# Editing a nanobody against a Microvirga DUF469 family protein

The target is a DUF469 family protein from Microvirga.

Target sequence: MNNEPCDRRSGKPLSEYVKIVADELPIDAVGLWQIVPQGRLGFGFEGEALTDFVRRCIAELLSRGAVPVVGGGESEHEWIVQRQYGSTPEEIIDNVVREWLANGARDEDPGGLWFALREYVWMPPG

Starting nanobody, numbered sequentially along the chain: QVQLVESGGGLVQAEGSLRLSCLVSGDINDAFRMGWYRQAPGKQREFVARIFEYNFIFYADSVRGRFTISKDNSKKTLYLQMGSLQPEDTAVYYCRLIDYDHYWGQGTQVTVSS

This is the structural model for those sequences.
Amino acid sequence: MNNEPCDRRSGKPLSEYVKIVADELPIDAVGLWQIVPQGRLGFGFEGEALTDFVRRCIAELLSRGAVPVVGGGESEHEWIVQRQYGSTPEEIIDNVVREWLANGARDEDPGGLWFALREYVWMPPG
Amino acid sequence: QVQLVESGGGLVQAEGSLRLSCLVSGDINDAFRMGWYRQAPGKQREFVARIFEYNFIFYADSVRGRFTISKDNSKKTLYLQMGSLQPEDTAVYYCRLIDYDHYWGQGTQVTVSS
């Protein structure tokens, strides 16, 4: 038990990665397709350790003011808010993780869920 | 260790074209997910285009239809073909490895004169 886990490719410690992923938000959205493989392949996490990593990354993104989004596709909007996950950070984390686990804890793809700061997001009425 | 070196920037007249290149060196196996970002004077750095495995490609709305991202895996080079350039496209353009390592190039200046 020498130190915190490190990314296999870069050597970056876990705490540094979590900080860096959220520092991306002013520049670009952050997607589950980036987070899940980072935990599984980068840090070597499996099972509950992988789930805890995913939860920690989402929590950090939400603490910075991000909301769950998907790409706008062919619409005029880059990002569209996803309100089905709830309104509090705990609700959002739990529901996103539950959905991900129910779908087999897959690595996801870029067409799936992302997190973006509200100023970049279209919030349709309702 | 990974390094990204951009080239191809310069001064161009409005409605002109420019092609940026980004050479990737270091120990990055086959899979890299890359993008172009830019920072205009007095503005925050912003997303321009990104390309993932199997040519999944995304563009910012402001450049869609005018810019084309591509890569040549055998040359480990990312390209941005910029057409119909306008003064608003003036910025330092940065190449980036988007994956969990967050590697950036040093940038190349593009200046579009009216």

All structures and outcomes here are computational predictions, judged at the binding interface rather than measured.

## Trial 1: F58R

F58R, in the binder's CDR2 loop, gives a predicted gain and becomes the current lead. The starting nanobody cannot be placed reliably on the target, whereas this variant settles into a pose, with R58 grazing target G71, G72 and G73. Arginine may suit the nearby acidic target E78 better than phenylalanine does, but such light contact does not explain the gain.

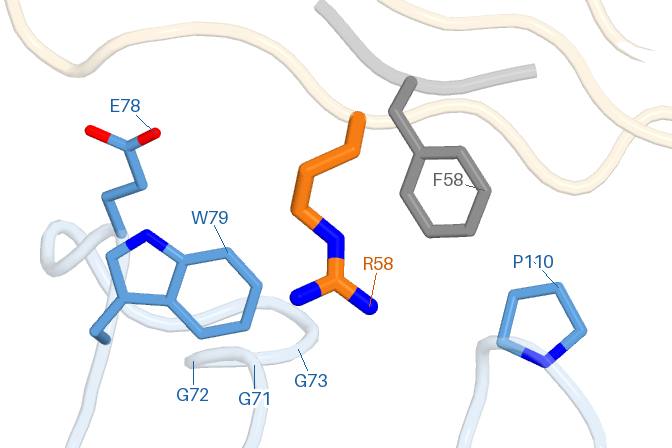
F58R beside target G71, G72, G73 and E78, with the old side chain gray, the new one orange and target residues blue. Throughout, dashed lines are the polar contacts of just the one model drawn; the text follows the consensus of the predictions, so the two can differ.

## Trial 2: R50G/Y100F/H102W

Combining R50G in CDR2 with Y100F/H102W in CDR3 brings a large predicted loss, and no reliable pose remains. In the current lead, binder R50 forms a salt bridge with target D28 and rests against target W114, which glycine cannot reproduce. Binder Y100 hydrogen-bonds to target R9, while H102 has no lasting contact. Losing the salt bridge is a plausible cause, though no edit is isolated.

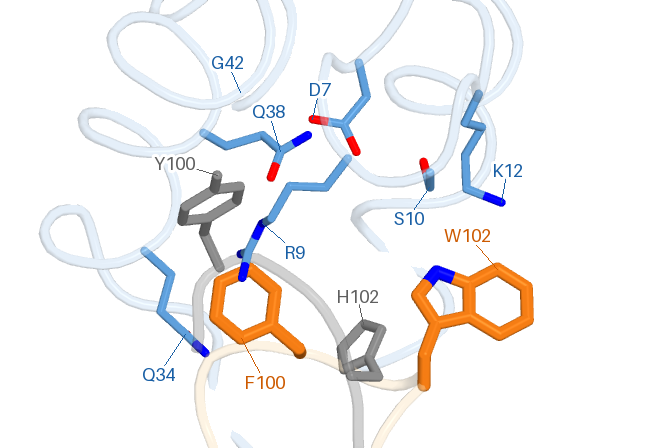
Y100F/H102W overlaid on the earlier design's pose, near target D7, R9, K12 and Q38.

## Trial 3: R33I/R58N/D101Q

Predicted binding is essentially unchanged by R33I/R58N/D101Q, so the current lead stays. In CDR1, isoleucine keeps the contact with target W33 and adds target P110, while binder N58 only skims the surface. In CDR3, Q101 replaces a like-charge encounter with target D7 by a hydrogen bond. Losses elsewhere may offset this: binder Q44 leaves target P26, and binder Y100 loses its hydrogen bond to target R9.

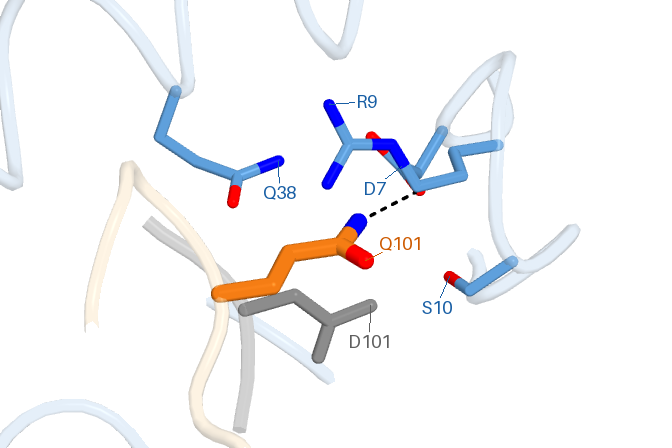
D101Q with target D7, R9, S10 and Q38.

## Trial 4: R50K

R50K alone is predicted to weaken binding and is dropped. Lysine keeps the positive charge, yet the binder's placement becomes uncertain. Charge therefore seems insufficient: arginine's flat guanidinium group probably matters because it can both pair with target D28 and lie against target W114.

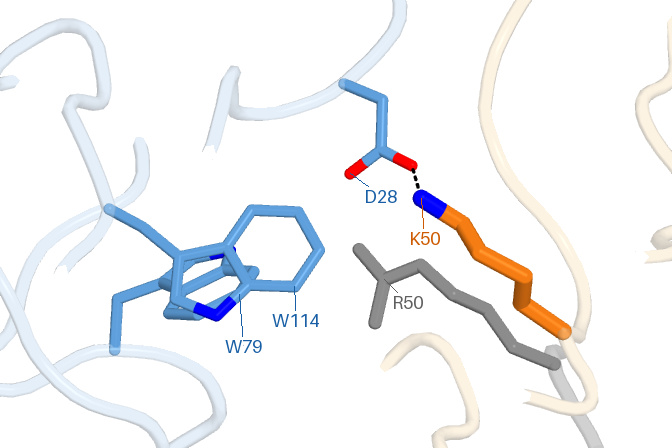
R50K with target D28, W79 and W114.

## Trial 5: R33V/D101L

R33V/D101L improves predicted binding, and both edits carry forward. Binder V33 touches target W33, as the arginine did. Position 101 no longer holds a negative charge near target D7, and the leucine lies against target E24 instead. Binder I98 gains a backbone hydrogen bond to target Q34, and binder D99 trades its salt bridge with target R9 for contact with W33. Less repulsion and a reseated CDR3 may both help.

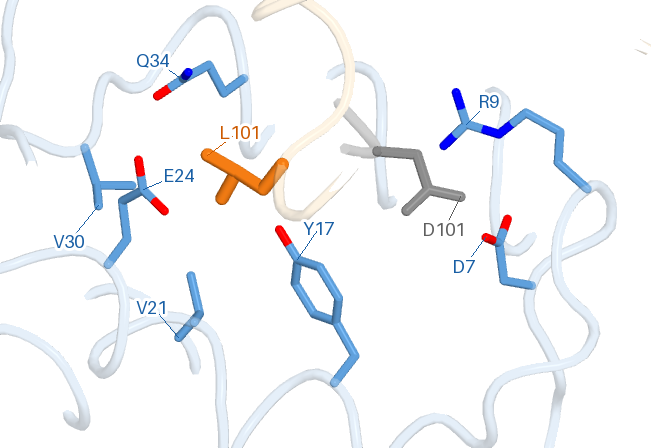
D101L with target D7, R9, E24 and Q34.

## Trial 6: R50V/R58S

With R50V/R58S, predicted binding falls sharply, and the pair is discarded. No dependable pose emerges. Binder R58 only brushes the target in the current lead, so suspicion falls on position 50, where a short, neutral valine cannot form the salt bridge to target D28.

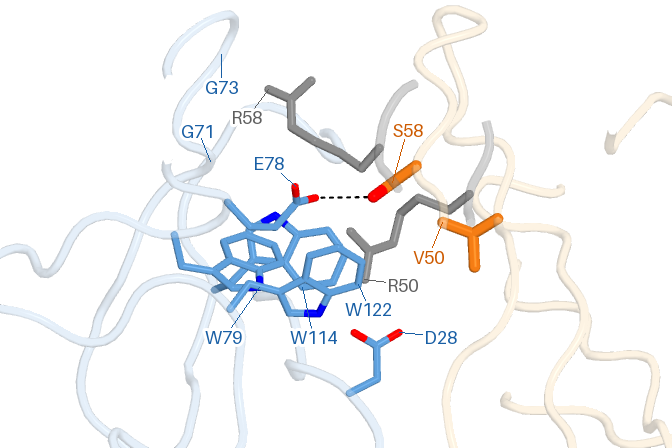
R50V/R58S with target D28, G71, G73, E78 and W114.

## Trial 7: R96F/Y100A/L101I

The CDR3 edits R96F/Y100A/L101I produce a large predicted loss. Binder R96 had a salt bridge to target E24, but phenylalanine finds no steady partner. A100 meets target Q38 instead of R9, and I101 leaves target E24 to graze Y17.

The pose shifts, and binder framework residues Y37, Q44 and F47 lose contacts with target D28, P26 and I27, respectively. New salt bridges elsewhere do not compensate, which suggests that the grip on E24 helps orient the nanobody.

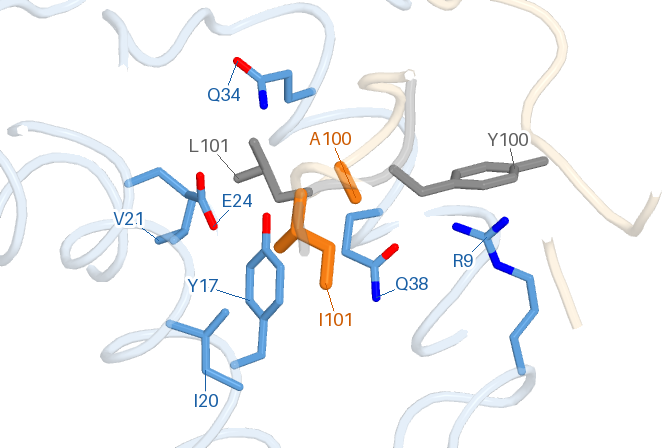
Y100A/L101I with target R9, Y17, E24 and Q38.

## Trial 8: F52W/D99M

F52W/D99M reduces predicted binding and is set aside. The larger CDR2 ring keeps its contact with target P110 and reaches D109, but M99 in CDR3 hardly meets target W33. Binder I98 loses its hydrogen bond to target Q34, and binder L101 leaves target E24. This disturbance of CDR3 may outweigh the added packing.

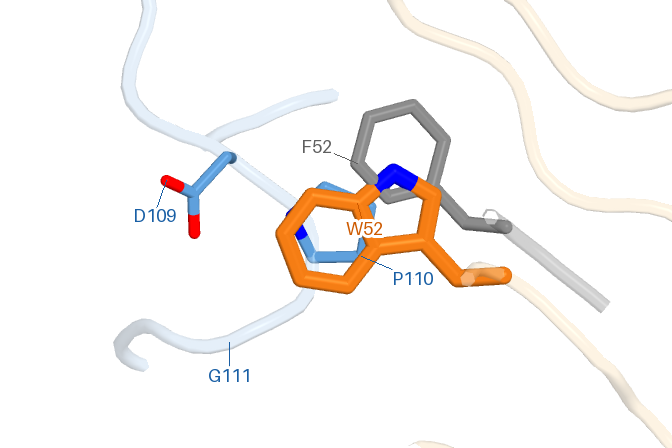
F52W with target D109, P110 and G111.

## Trial 9: R58Y/R96Y/D99Q

R58Y/R96Y/D99Q is predicted to weaken binding greatly, leaving the current lead in place. Without a trustworthy pose, the new side chains cannot be assessed. As in trial 7, binder R96 and its salt bridge to target E24 are removed, a suggestive pattern, although other edits are present both times.

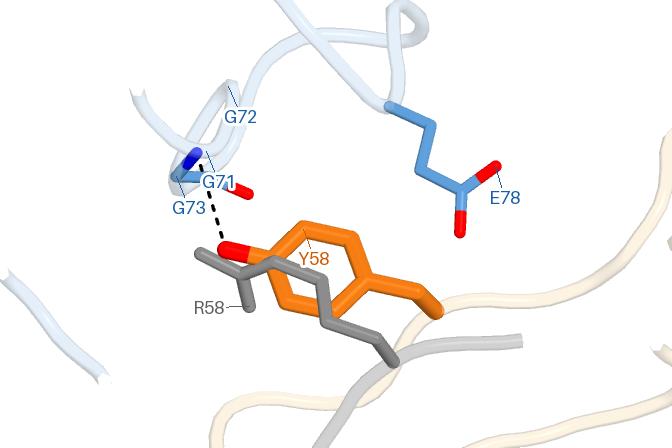
R58Y with target G71, G72, G73 and E78.

## Trial 10: I28D/Y54D/N55D

I28D in CDR1 with Y54D/N55D in CDR2 yields a predicted loss and is not kept. None of these positions has a lasting target contact before or after. Even so, binder I98, D99 and L101 lose interactions with target Q34, W33 and E24, respectively. The effect appears indirect, and the contacts do not reveal its route.

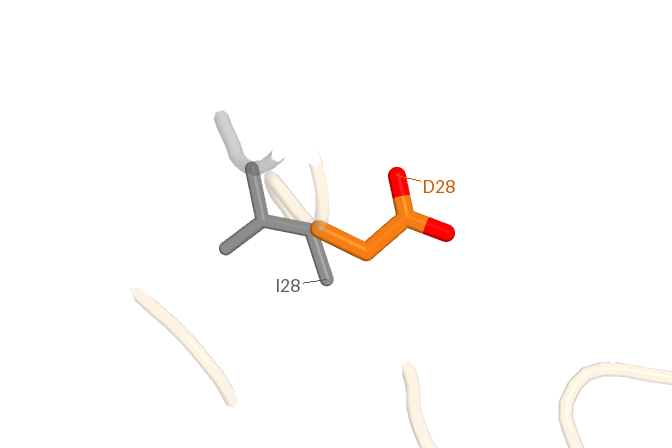
Binder I28D, with no target residue close enough to draw.

## Trial 11: D99K

Predicted binding is reduced by D99K, so aspartate stays. It sat against target W33, whereas lysine only brushes W33 and Q34. Binder I98 again loses its hydrogen bond to target Q34, and L101 its contact with target E24. A long, positive side chain may unsettle CDR3, despite extra packing by binder V33 and Y100.

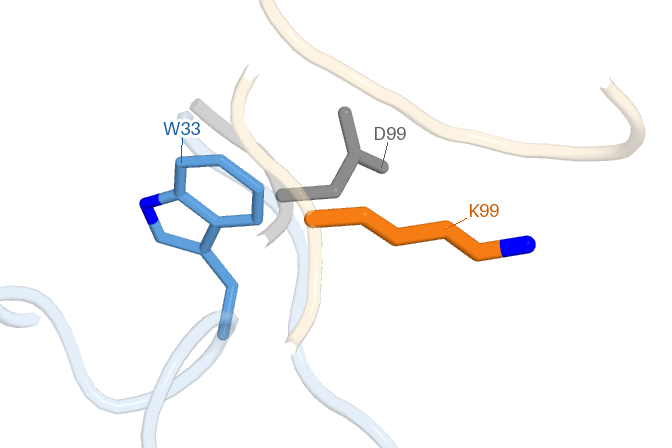
D99K with target W33.

## Trial 12: V33Y/R50E/Y100F

V33Y/R50E/Y100F comes out as a predicted loss and is dropped. Binder Y33 and F100 preserve the contacts with target W33 and R9. E50, however, puts a negative charge beside target D28, likely turning attraction into repulsion. Binder R58 now forms salt bridges with target D28 and E78, which may cushion the loss.

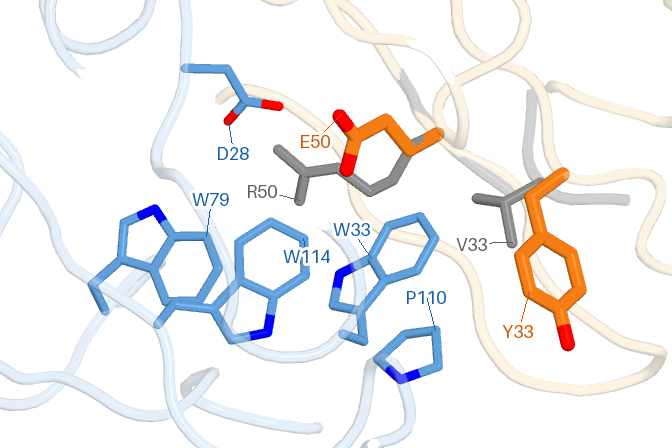
V33Y/R50E with target D28, W33, P110 and W114.

## Trial 13: I98L/D99E

I98L/D99E is predicted to strengthen binding and joins the current lead. Both CDR3 residues still lie against target W33, and the backbone hydrogen bond to target Q34 survives. Elsewhere, binder R58 gains a hydrogen bond to the backbone of target G73, and binder H102 reaches target S10. Similar chemistry in a different shape may seat the nanobody better, though neither edit can be credited alone.

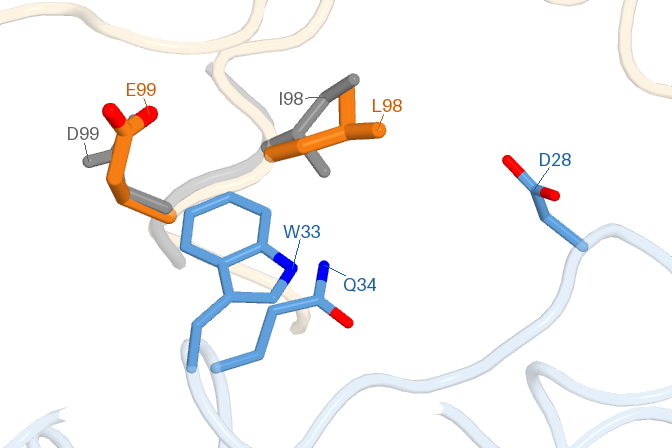
I98L/D99E with target D28, W33 and Q34.

## Trial 14: I57T/Y100D/H102W

I57T/Y100D/H102W delivers a predicted gain, and all three carry forward. Position 57 in CDR2 stays off the target, and D100 gives up the contact with target R9. Where histidine touched target S10 and K12, W102 nestles among target D7, K12, E16, Y17, I20, Q38 and F43, hydrogen-bonding to Q38.

A broad indole ring suits this partly hydrophobic pocket and is the likeliest contributor. H102W also appears in trial 2, where removing binder R50 may have masked any benefit.

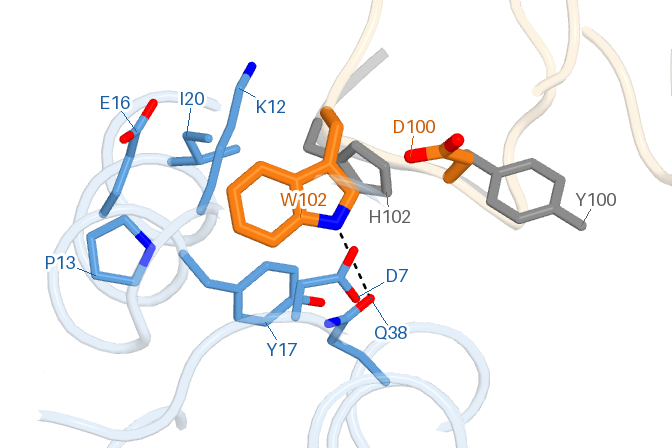
Y100D/H102W with target K12, E16, Y17, I20 and Q38.

## Trial 15: I28D/Y54D/N55G

Predicted binding improves with I28D/Y54D/N55G, making this the current lead. The edited residues still have no steady target contact, though binder V33 gains one with target P110. Compared with trial 10, position 55 is glycine rather than aspartate, and the surrounding design has changed. Glycine might ease a CDR2 turn, but the contacts leave the gain largely unexplained.

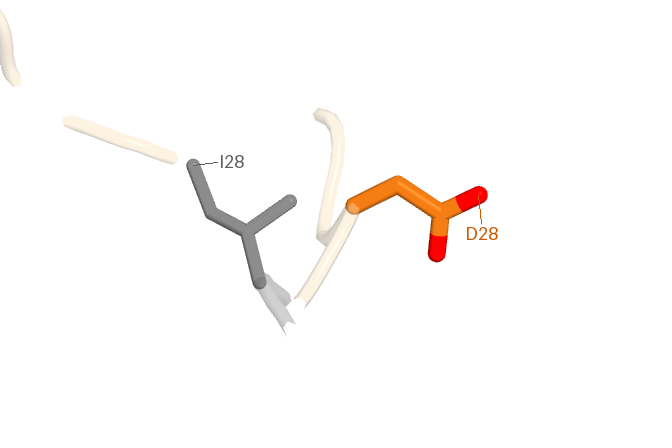
Binder I28D, with the old binder overlaid on the new pose and no target residue near enough to draw.

## Trial 16: R50K/L98I

R50K/L98I causes a large predicted loss and is discarded. Binder I98 retains the contacts with target W33 and Q34. Binder R50 had bridged both target D28 and E78, whereas lysine holds only D28. This agrees with trial 4, although reverting position 98 may also contribute.

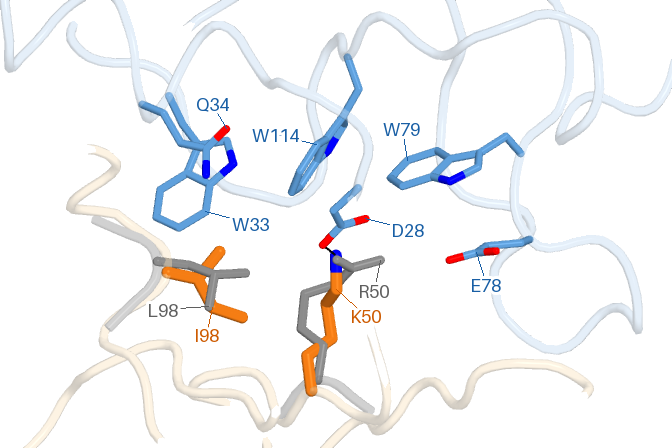
R50K/L98I with target D28, W33, Q34 and E78.

## What this target wants from a binder

The best design comes from trial 15 and carries I28D/R33V/Y54D/N55G/I57T/F58R/I98L/D99E/Y100D/D101L/H102W. Its predicted binding is far better than the starting nanobody's, and its interface is modelled with confidence.

Final sequence: QVQLVESGGGLVQAEGSLRLSCLVSGDDNDAFVMGWYRQAPGKQREFVARIFEDGFTRYADSVRGRFTISKDNSKKTLYLQMGSLQPEDTAVYYCRLLEDLWYWGQGTQVTVSS

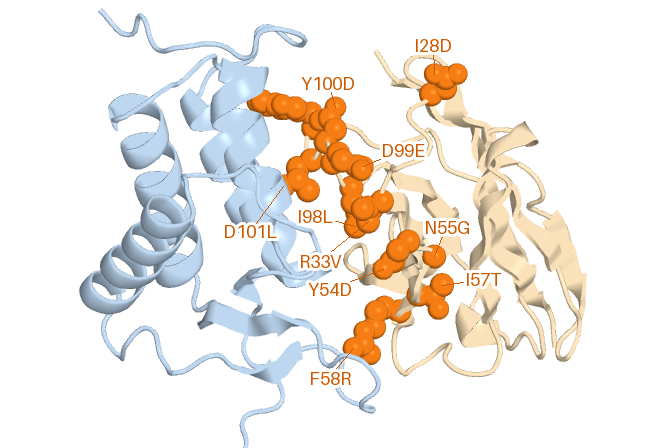
The final complex, with the target pale blue, the binder pale orange and side chains that differ from the start as orange spheres.

The predictions favor arginine at binder position 50, facing target D28 and E78, and probably at 96, facing target E24. Arginine also beats phenylalanine at 58. Binder framework residues Y37, Q44, R45, F47 and W104 hold the target's P26 to D28 stretch.

Around target W33, P110 and Q34, the favored design places hydrophobic V33, F52, L98 and L101, along with an acidic residue at 99. Tryptophan at 102 fills the pocket by target Y17, I20 and F43. Most of these preferences are inferred from combined edits.

The predictions argue against replacing binder R50, even with lysine, against aromatic residues at 96 and against lysine at 99. Extra packing appears to be a poor trade when it costs CDR3 its hold on target Q34 and E24.